# Reading an antibody interface with hemerythrin

The target is hemerythrin from Ferrovibrio sp., possibly a single domain of it: MNSMTMCRCATLETIDVRFLAQGIRNALILGNTVRLMPGQAFLFVSDRDPKPFFYQLKNGFPGIFRWDYLGQGPDIWQICITRIAT

The starting binder is an antibody Fv: VH: EVQLVESGGDLVKPGGSLKLSCAASGFTFRYYAMSWVRQTPDKRLEWVATINPAGDTTYYPDTVKGRFTISRDNAKNTLYLQMSSLKSEDTAMYYCTRVYYLTKYTGPLMTYWGQGTSVTVSS VL: NIMMTQSPSSLAVSAGEKVTMNCKSSQSLLYSKYNINLLAWYQQKPGQSPKLLIYWASNRYSGVPDRFTGSGSGTDFTLTISSVQTEDLAVYYCHQSSSSPPYTFGGGTKLEIK

The predicted pose of the binder on its target:
């Protein structure tokens, strides 16, 4: 049983940001997002809806990343970010 | 409020077995990794075991590997430590801890600790 | 295995004094991908369980007073209490949680208040 794969493509890393202050969690999530190669994904775990970050990606990198909610609260939000394969 | 309450500590003879329990409340247990940490009579702390939220991945130091089994029942919000082939060196206060780690490569931070349960291994 | 060495093993000071205690690891604790040192400090007051005090070498855990400062990098780390209070009587432990087990504690520094 592969407990690491929640997305369509191989997941490089699962990152739990629930402990972290917002600035630190945004930096870590953005850093992992921009390091993705086409077809790669990572999962992050948050204690709140990271909707502002979704809009940051949509506006700053239109058409490059796919955002999937795999858990939608109320306590645990799980999001898979995938770099779209060309 | 996060609460962790250990039980099952006892006096046992060398070679014996014991199962510790930890009742968790005040948080959604299935979303958090958990660890056992022990404190020996000389006050040294030793990490004993870690289990992931799903309960399917466990880690141990060589000092207890093969003798101790960490497990969890997410339906009952309970963490366990099954100890066997006990030695005098296993005499300690055993703490249940809730764990945070950033990724699987950053190891555990013990963010909440229970009160402990005392295990004495003596002939 | 990563060895963690704390010094001094104990010290006694008067309230209001500054205290510095040290922790040294046998290998670097720097996780370079995120530029964090995987070093934590725990405080254990008499008759109590340990409590997380400092994580990633220098970040105060929620509710920890400003007088506690963690510093250092790589293999050499320091916990400083700028003006010791009577409630700071405790044993302080450093702990490393690098990429592979075992995750090891230092032997502790016992702080006593005169």
């Amino acid at each position: 049983m592969n407990s690491m794969t929640m997305c369509r493509c191989a997941t490089l890393e699962t990152i739990d940001v629930r402990f972290l202050a917002q600035g630190i969690r945004n930096a870590l999530i953005l850093g992992n997002t921009v390091r993705l190669m086409p077809g790669q994904a990572f999962l992050f775990v948050s204690d709140r809806d990271p909707k502002p970050f979704f809009y940051q990606l949509k506006n700053g990198f239109p058409g490059i990343f796919r955002w999937d909610y795999l858990g939608q609260g109320p306590d645990i939000w799980q999001i898979c970010i995938t770099r779209i394969a060309t | 409020e996060v609460q962790l309450v250990e039980s099952g500590g006892d006096l046992v003879k060398p070679g014996g077995s014991l199962k510790l329990s930890c009742a968790a409340s005040g948080f959604t247990f299935r979303y958090y990794a958990m660890s056992w940490v022990r404190q020996t009579p000389d006050k040294r702390l030793e990490w004993v075991a870690t289990i992931n939220p799903a309960g399917d991945t466990t880690y141990y130091p060589d000092t207890v590997k093969g003798r101790f089994t960490i497990s969890r029942d997410n339906a009952k919000n309970t963490l366990y430590l099954q100890m066997s082939s006990l030695k005098s060196e296993d005499t300690a206060m055993y703490y249940c801890t809730r764990v945070y780690y950033l990724t699987k490569y950053t190891g555990p931070l013990m963010t909440y600790w229970g009160q402990g349960t005392s295990v004495t291994v003596s002939s | 295995n990563i060895m963690m060495t704390q010094s001094p093993s104990s010290l006694a000071v008067s309230a209001g004094e500054k205290v510095t205690m040290n922790c040294k690891s046998s290998q670097s604790l720097l996780y370079s991908k995120y530029n964090i040192n995987l070093l934590a400090w725990y405080q254990q007051k008499p008759g109590q369980s340990p409590k997380l005090l400092i994580y990633w070498a220098s970040n105060r855990y929620s509710g920890v007073p400003d007088r506690f400062t963690g510093s250092g990098s790589g293999t050499d780390f320091t916990l400083t209490i700028s003006s010791v209070q009577t409630e700071d009587l405790a044993v302080y432990y450093c702990h490393q949680s690098s990429s592979s087990p075992p995750y090891t504690f230092g032997g502790g520094t016992k702080l006593e208040i005169k």

The site combines the target's strand T14 to D16, loop residues E13, V17 to A21, D75 and I76, and helical residues I24, L28, N32 and R35. Binder residues are always marked heavy or light, and numbering runs sequentially along each chain. Every structure and outcome here is computed, and none comes from an assay. Each variant is built from the best design so far, the incumbent, and compared with it.

## CDR-H3 and CDR-L1 around target E13 and I15

Problem: Does heavy L102→Y + heavy T103→K + light Y34→L raise, lower or preserve predicted binding?

Solution: It lowers it sharply. In the starting design, heavy L102 lies against target I15 and L28, and its backbone hydrogen-bonds to that of target D16. Heavy T103 touches target E13, while light Y34 hydrogen-bonds to target E13 and N32 and leans on L28. The variant has no reliable modelled pose, and with three contacts altered together we cannot assign blame.

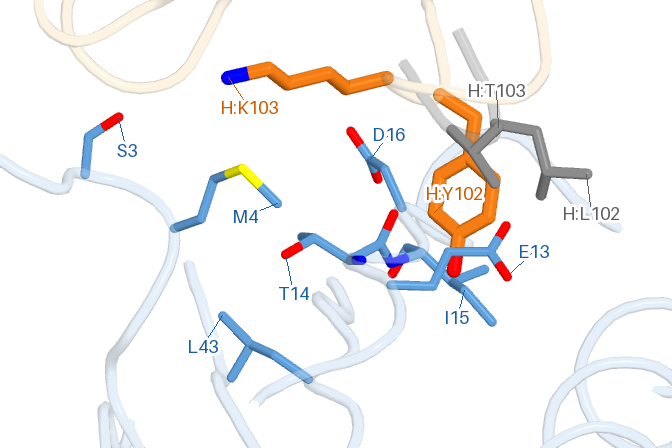
Heavy L102→Y + T103→K laid onto the earlier pose near target E13, I15 and D16, with old side chains gray, new ones orange and target residues blue. Only one of the repeated predictions is pictured each time, with dashes for its possible hydrogen bonds; the text goes by what most predictions agree on, which may be fewer bonds.

Problem: Would the heavy T103→S variant be expected to bind more weakly than the incumbent, or more strongly?

Solution: More weakly, most likely. Threonine in this CDR-H3 position rests against target E13, and with serine the pose becomes uncertain. Serine keeps the hydroxyl but lacks the methyl group, so the branched side chain may supply useful packing or steady the loop.

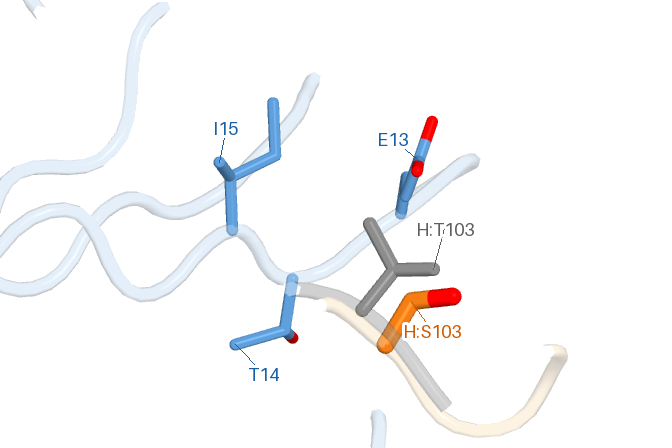
Heavy T103→S laid onto the earlier pose beside target E13, T14 and I15.

Problem: Is predicted binding better after light Y34→L alone, or not?

Solution: No, it is much worse. Leucine remains hydrophobic, but it has neither the flat ring that meets target L28 and N32 nor the hydroxyl for hydrogen bonding. No dependable pose emerges. This change could account for the first variant's loss by itself, though it leaves open which feature of tyrosine matters.

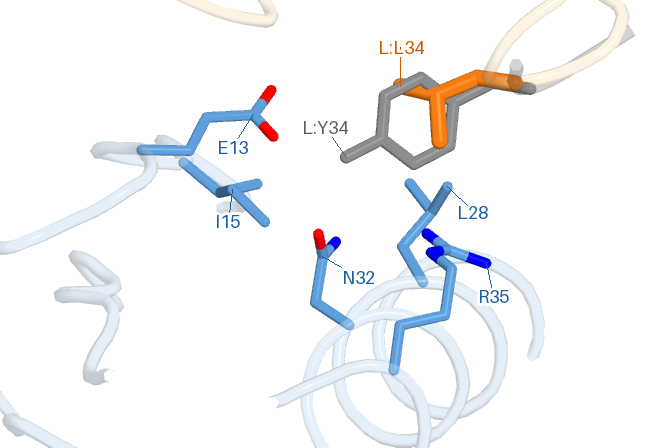
Light Y34→L laid onto the earlier pose among target E13, I15, L28 and N32.

Problem: What does heavy Y31→F + light Y34→V + light N35→G do to the modelled strength of the complex?

Solution: It weakens it greatly, and the binder can no longer be placed with confidence. Heavy Y31, in CDR-H1, lies against target D75 and I76 and makes a backbone hydrogen bond with R18, all of which phenylalanine could in principle retain. Light N35 has no lasting contact. Losing the ring at light 34 is the natural suspect, but this variant does not isolate it.

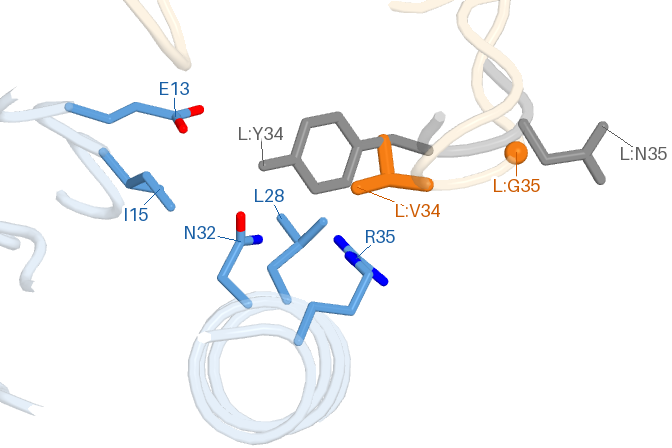
Light Y34→V + N35→G near target E13, L28 and N32.

Problem: Judge the heavy L102→Q variant: does predicted binding drop?

Solution: Yes, it drops steeply, leaving no trustworthy pose. Glutamine has the same backbone to offer target D16, so the side chain is the likely cause. A polar amide is probably a poor substitute for leucine beside the hydrophobic target residues I15 and L28.

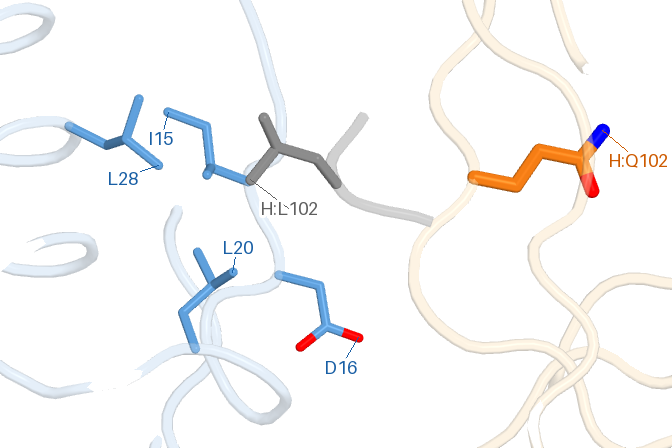
Heavy L102→Q laid onto the earlier pose beside target I15, D16 and L28.

Problem: In the prediction, does light Y34→F help or harm binding?

Solution: Neither, really, so the incumbent stays. The hydrogen bonds to target E13 and N32 disappear, while the phenylalanine ring sits against target I15 and L28. Compare this with leucine: the aromatic ring appears to be what matters, and the hydroxyl seems dispensable.

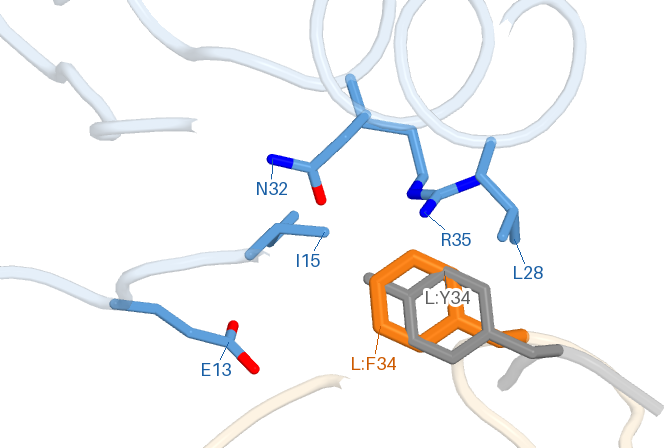
Light Y34→F among target E13, I15, L28 and N32.

## Around target D16 and F19

Problem: Does heavy Y101→S + light Y55→R raise, lower or preserve computed binding?

Solution: It lowers it by a wide margin, and the pose is unresolved. Heavy Y101 only grazes target D16, whereas light Y55, a framework residue, presses against target F19. Exchanging that aromatic partner for a flexible, charged one may be costly, although serine could also unsettle CDR-H3.

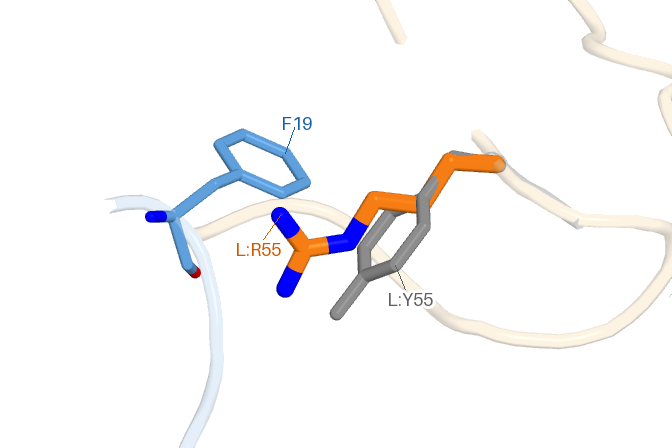
Light Y55→R laid onto the earlier pose next to target F19.

Problem: Should we expect heavy D56→S + heavy Y101→F + heavy L102→N to bind more weakly or more strongly?

Solution: Far more weakly, with no convincing pose. Heavy D56, in CDR-H2, makes no persistent contact, and heavy Y101 makes very little. Asparagine at heavy 102 again puts an amide where leucine meets target I15 and L28. That fits the glutamine result, though the other changes may contribute.

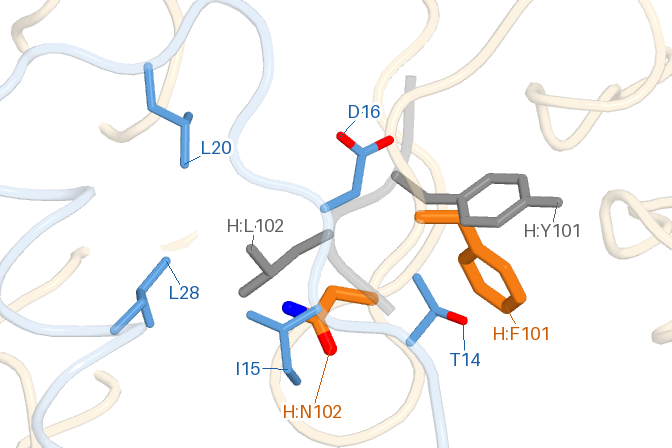
Heavy L102→N + Y101→F near target I15, D16 and L28.

Problem: Is modelled binding better after heavy Y100→H, or not?

Solution: Better, yes, and this variant becomes the incumbent. Like tyrosine, histidine hydrogen-bonds to the backbone of target D16 and lies against D16 and F19. The contacts therefore do not explain the gain. Perhaps the smaller ring presents its polar group to the backbone with better geometry.

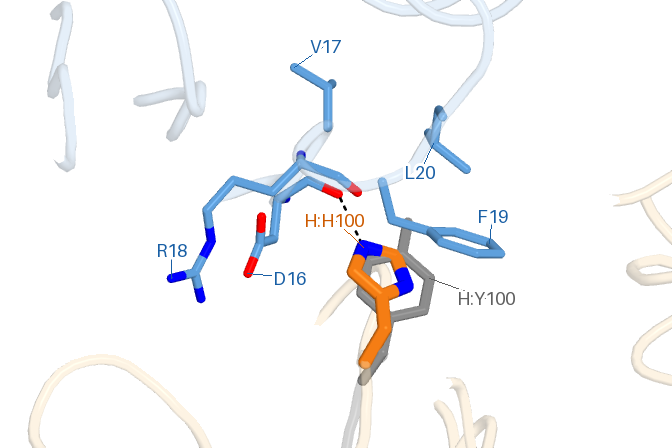
Heavy Y100→H beside target D16, R18 and F19.

## The flanks: CDR-L1, CDR-H1 and CDR-L2

Problem: With heavy H100 in place, what does light Y34→V do to the predicted strength of the complex?

Solution: It weakens it severely, and the pose is again uncertain. Short, branched valine presumably cannot span the surface around target L28 and N32, and it cannot hydrogen-bond to E13. Valine and leucine have now each been costly on their own, while phenylalanine is tolerated, which strengthens the case for a ring.

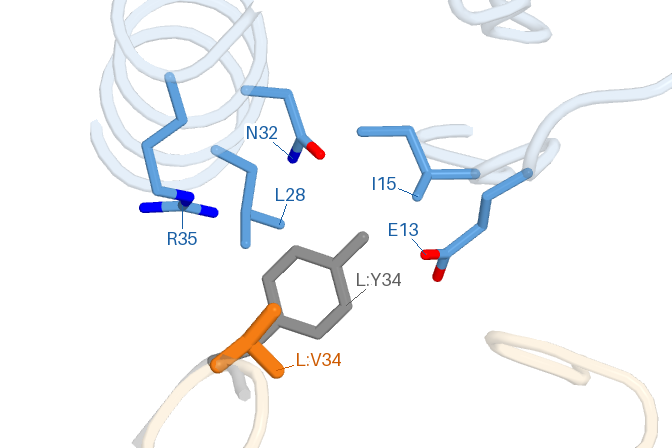
Light Y34→V laid onto the earlier pose near target E13, L28 and N32.

Problem: Judge heavy T28→R + heavy Y32→E: does computed binding drop?

Solution: No, it holds about steady, and the incumbent is kept. At heavy 28, a hydrogen bond to target D75 becomes a salt bridge. At heavy 32, packing against target R18 also becomes a salt bridge. Elsewhere, target F19 gains heavy R98 but loses heavy L109, light Y55 and light Y61. Light Y55 now hydrogen-bonds to the backbone of target A21, and heavy H100 reaches L20.

Why no gain from complementary charges? Charged groups must shed water to pair, which may cancel the benefit, or the two changes may offset each other.

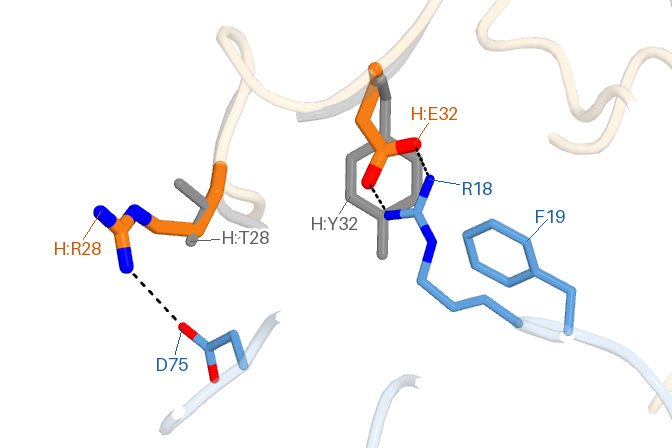
Heavy Y32→E + T28→R with target R18, F19 and D75.

Problem: Is heavy L102→T + light Y31→F + light Y55→H predicted to help or harm binding?

Solution: It harms it badly, and no pose can be trusted. In the incumbent, heavy L102 touches target I15, light Y55 covers F19, L20 and I24, and light Y31 just brushes E13. Threonine and histidine both bring smaller, more polar side chains to hydrophobic surfaces, and either could be responsible.

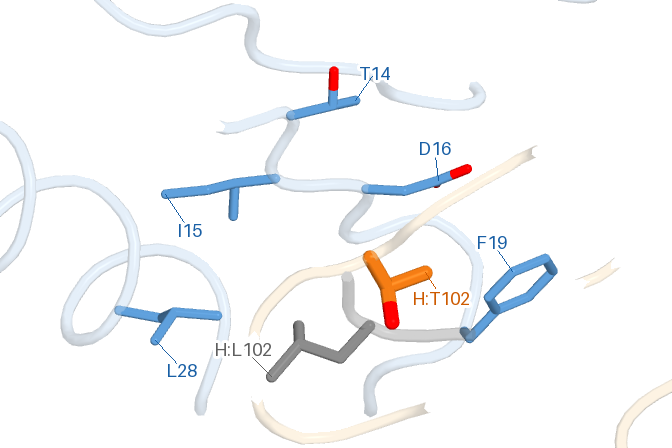
Heavy L102→T near target I15, D16 and L28.

Problem: Does heavy T28→S + heavy T57→K + heavy V99→A raise, lower or preserve predicted binding?

Solution: It raises it, and all three changes pass into the new incumbent. Heavy S28 keeps the hydrogen bond to target D75 and also nestles against that residue. Heavy 57 and 99 make no sustained contact before or after. Target F19 gains heavy Y32 and R98 while losing heavy L109, light Y55 and light Y61, and light Y55 hydrogen-bonds to the backbone of target A21.

Alanine at the base of CDR-H3 might let the loops settle differently. However, much the same rearrangement accompanies the salt-bridge variant without a gain, so it is an incomplete explanation, and no single change earns the credit.

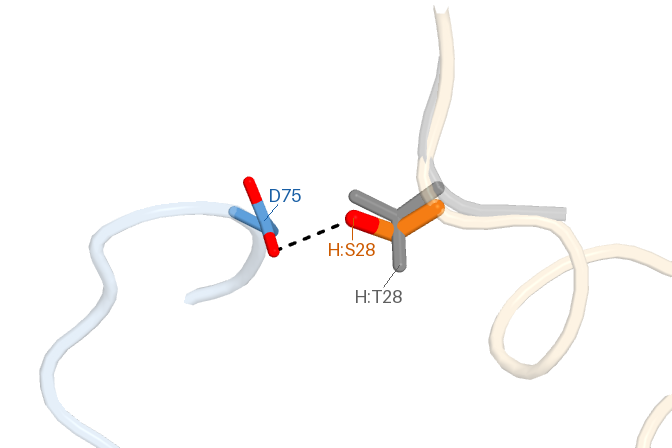
Heavy T28→S next to target D75.

Problem: Would heavy Y32→G + heavy R98→M + light Y31→R be expected to bind more weakly or more strongly?

Solution: Much more weakly, and the model finds no settled pose. Heavy Y32 touches target R18 and F19, and heavy R98 also meets F19. Glycine removes one of those side chains entirely, and methionine alters the other, which plausibly leaves F19 poorly supported. Any benefit from placing light R31 near the acidic target E13 is invisible in this combination.

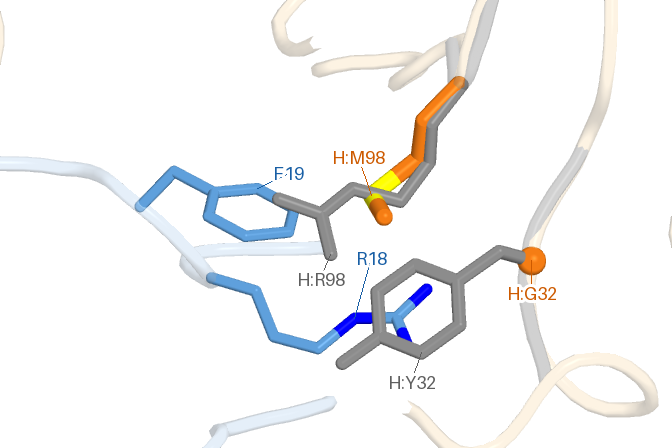
Heavy Y32→G + R98→M laid onto the earlier pose beside target R18 and F19.

Problem: Is predicted binding better after light W56→V, or not?

Solution: No, it is far worse. The broad tryptophan ring in CDR-L2 spans target L20, I24 and L28, while valine reaches only I24. The whole pose shifts: heavy S28 and Y31 lose target D75, heavy K57 hydrogen-bonds to the backbone of target T11, and heavy Y59 engages E13. These new contacts do not compensate, which suggests that tryptophan helps fix the binder's orientation.

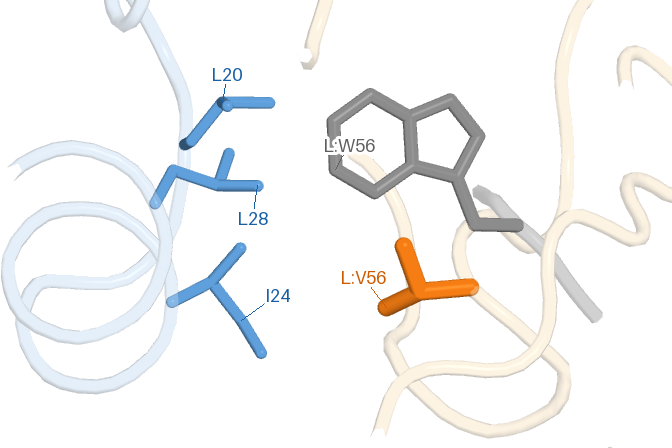
Light W56→V with target L20, I24 and L28.

Problem: What does heavy Y32→I + heavy A33→G do to the computed strength of the complex?

Solution: It strengthens it, and both changes are kept. Heavy I32 gives up tyrosine's contact with target R18 but stays against F19, a suitable partner for a hydrophobic side chain. Heavy 33 stays clear of the target, though glycine may give the loop room to adjust. Heavy H100 gains contact with target L20, and light Y55 loses I24. We cannot separate the two changes, but heavy 32 evidently need not be aromatic.

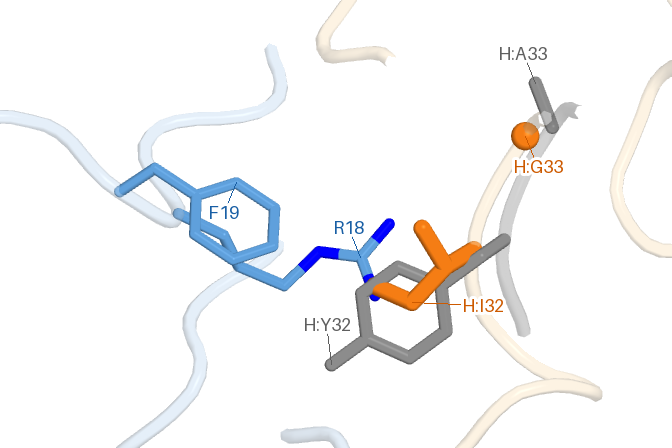
Heavy Y32→I + A33→G near target R18 and F19.

## The whole interface

That last variant is the best overall, with a confidently modelled interface and predicted binding far better than at the start. It carries heavy T28→S + Y32→I + A33→G + T57→K + V99→A + Y100→H, and its light chain is unchanged.

Its sequence is: VH: EVQLVESGGDLVKPGGSLKLSCAASGFSFRYIGMSWVRQTPDKRLEWVATINPAGDKTYYPDTVKGRFTISRDNAKNTLYLQMSSLKSEDTAMYYCTRAHYLTKYTGPLMTYWGQGTSVTVSS VL: NIMMTQSPSSLAVSAGEKVTMNCKSSQSLLYSKYNINLLAWYQQKPGQSPKLLIYWASNRYSGVPDRFTGSGSGTDFTLTISSVQTEDLAVYYCHQSSSSPPYTFGGGTKLEIK

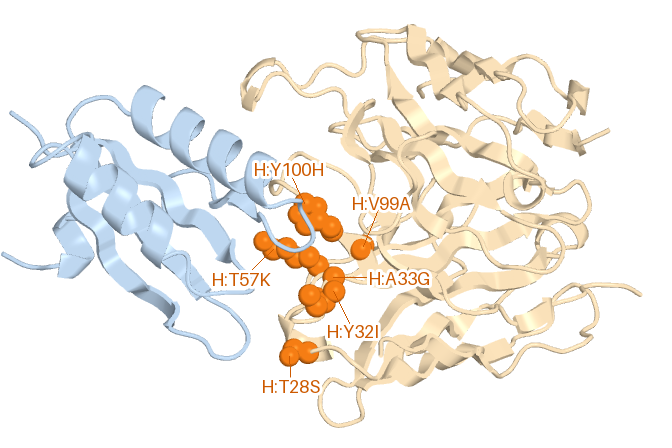
The final complex, with the target pale blue, the binder pale orange and side chains that differ from the start as orange spheres.

What does this target want from a binder? The predictions favor broad aromatic side chains over its hydrophobic patch: tyrosine or phenylalanine at light 34, against target I15 and L28, and tryptophan at light 56, across L20, I24 and L28. They also support keeping light Y55 beside target L20 and A21, although its replacements appear only in combinations.

In CDR-H3, they favor histidine at heavy 100, hydrogen-bonding to the backbone of target D16 and R18, and threonine at heavy 103, against E13. Leucine remains the choice at heavy 102, even though its clear contact in the final model is the backbone bond to target D16. Around this core, heavy I32, R98, H100 and T111 surround target F19, heavy S28 and Y31 hold D75, and light K33 pairs with E13.

The predictions argue against small aliphatic replacements for light Y34 or W56, polar replacements for heavy L102, and trimming heavy T103 to serine. Added salt bridges at the CDR-H1 edge bring no net predicted gain in the pairing tried. The modelled improvements come from heavy-chain changes that leave the light chain's aromatic anchors in place.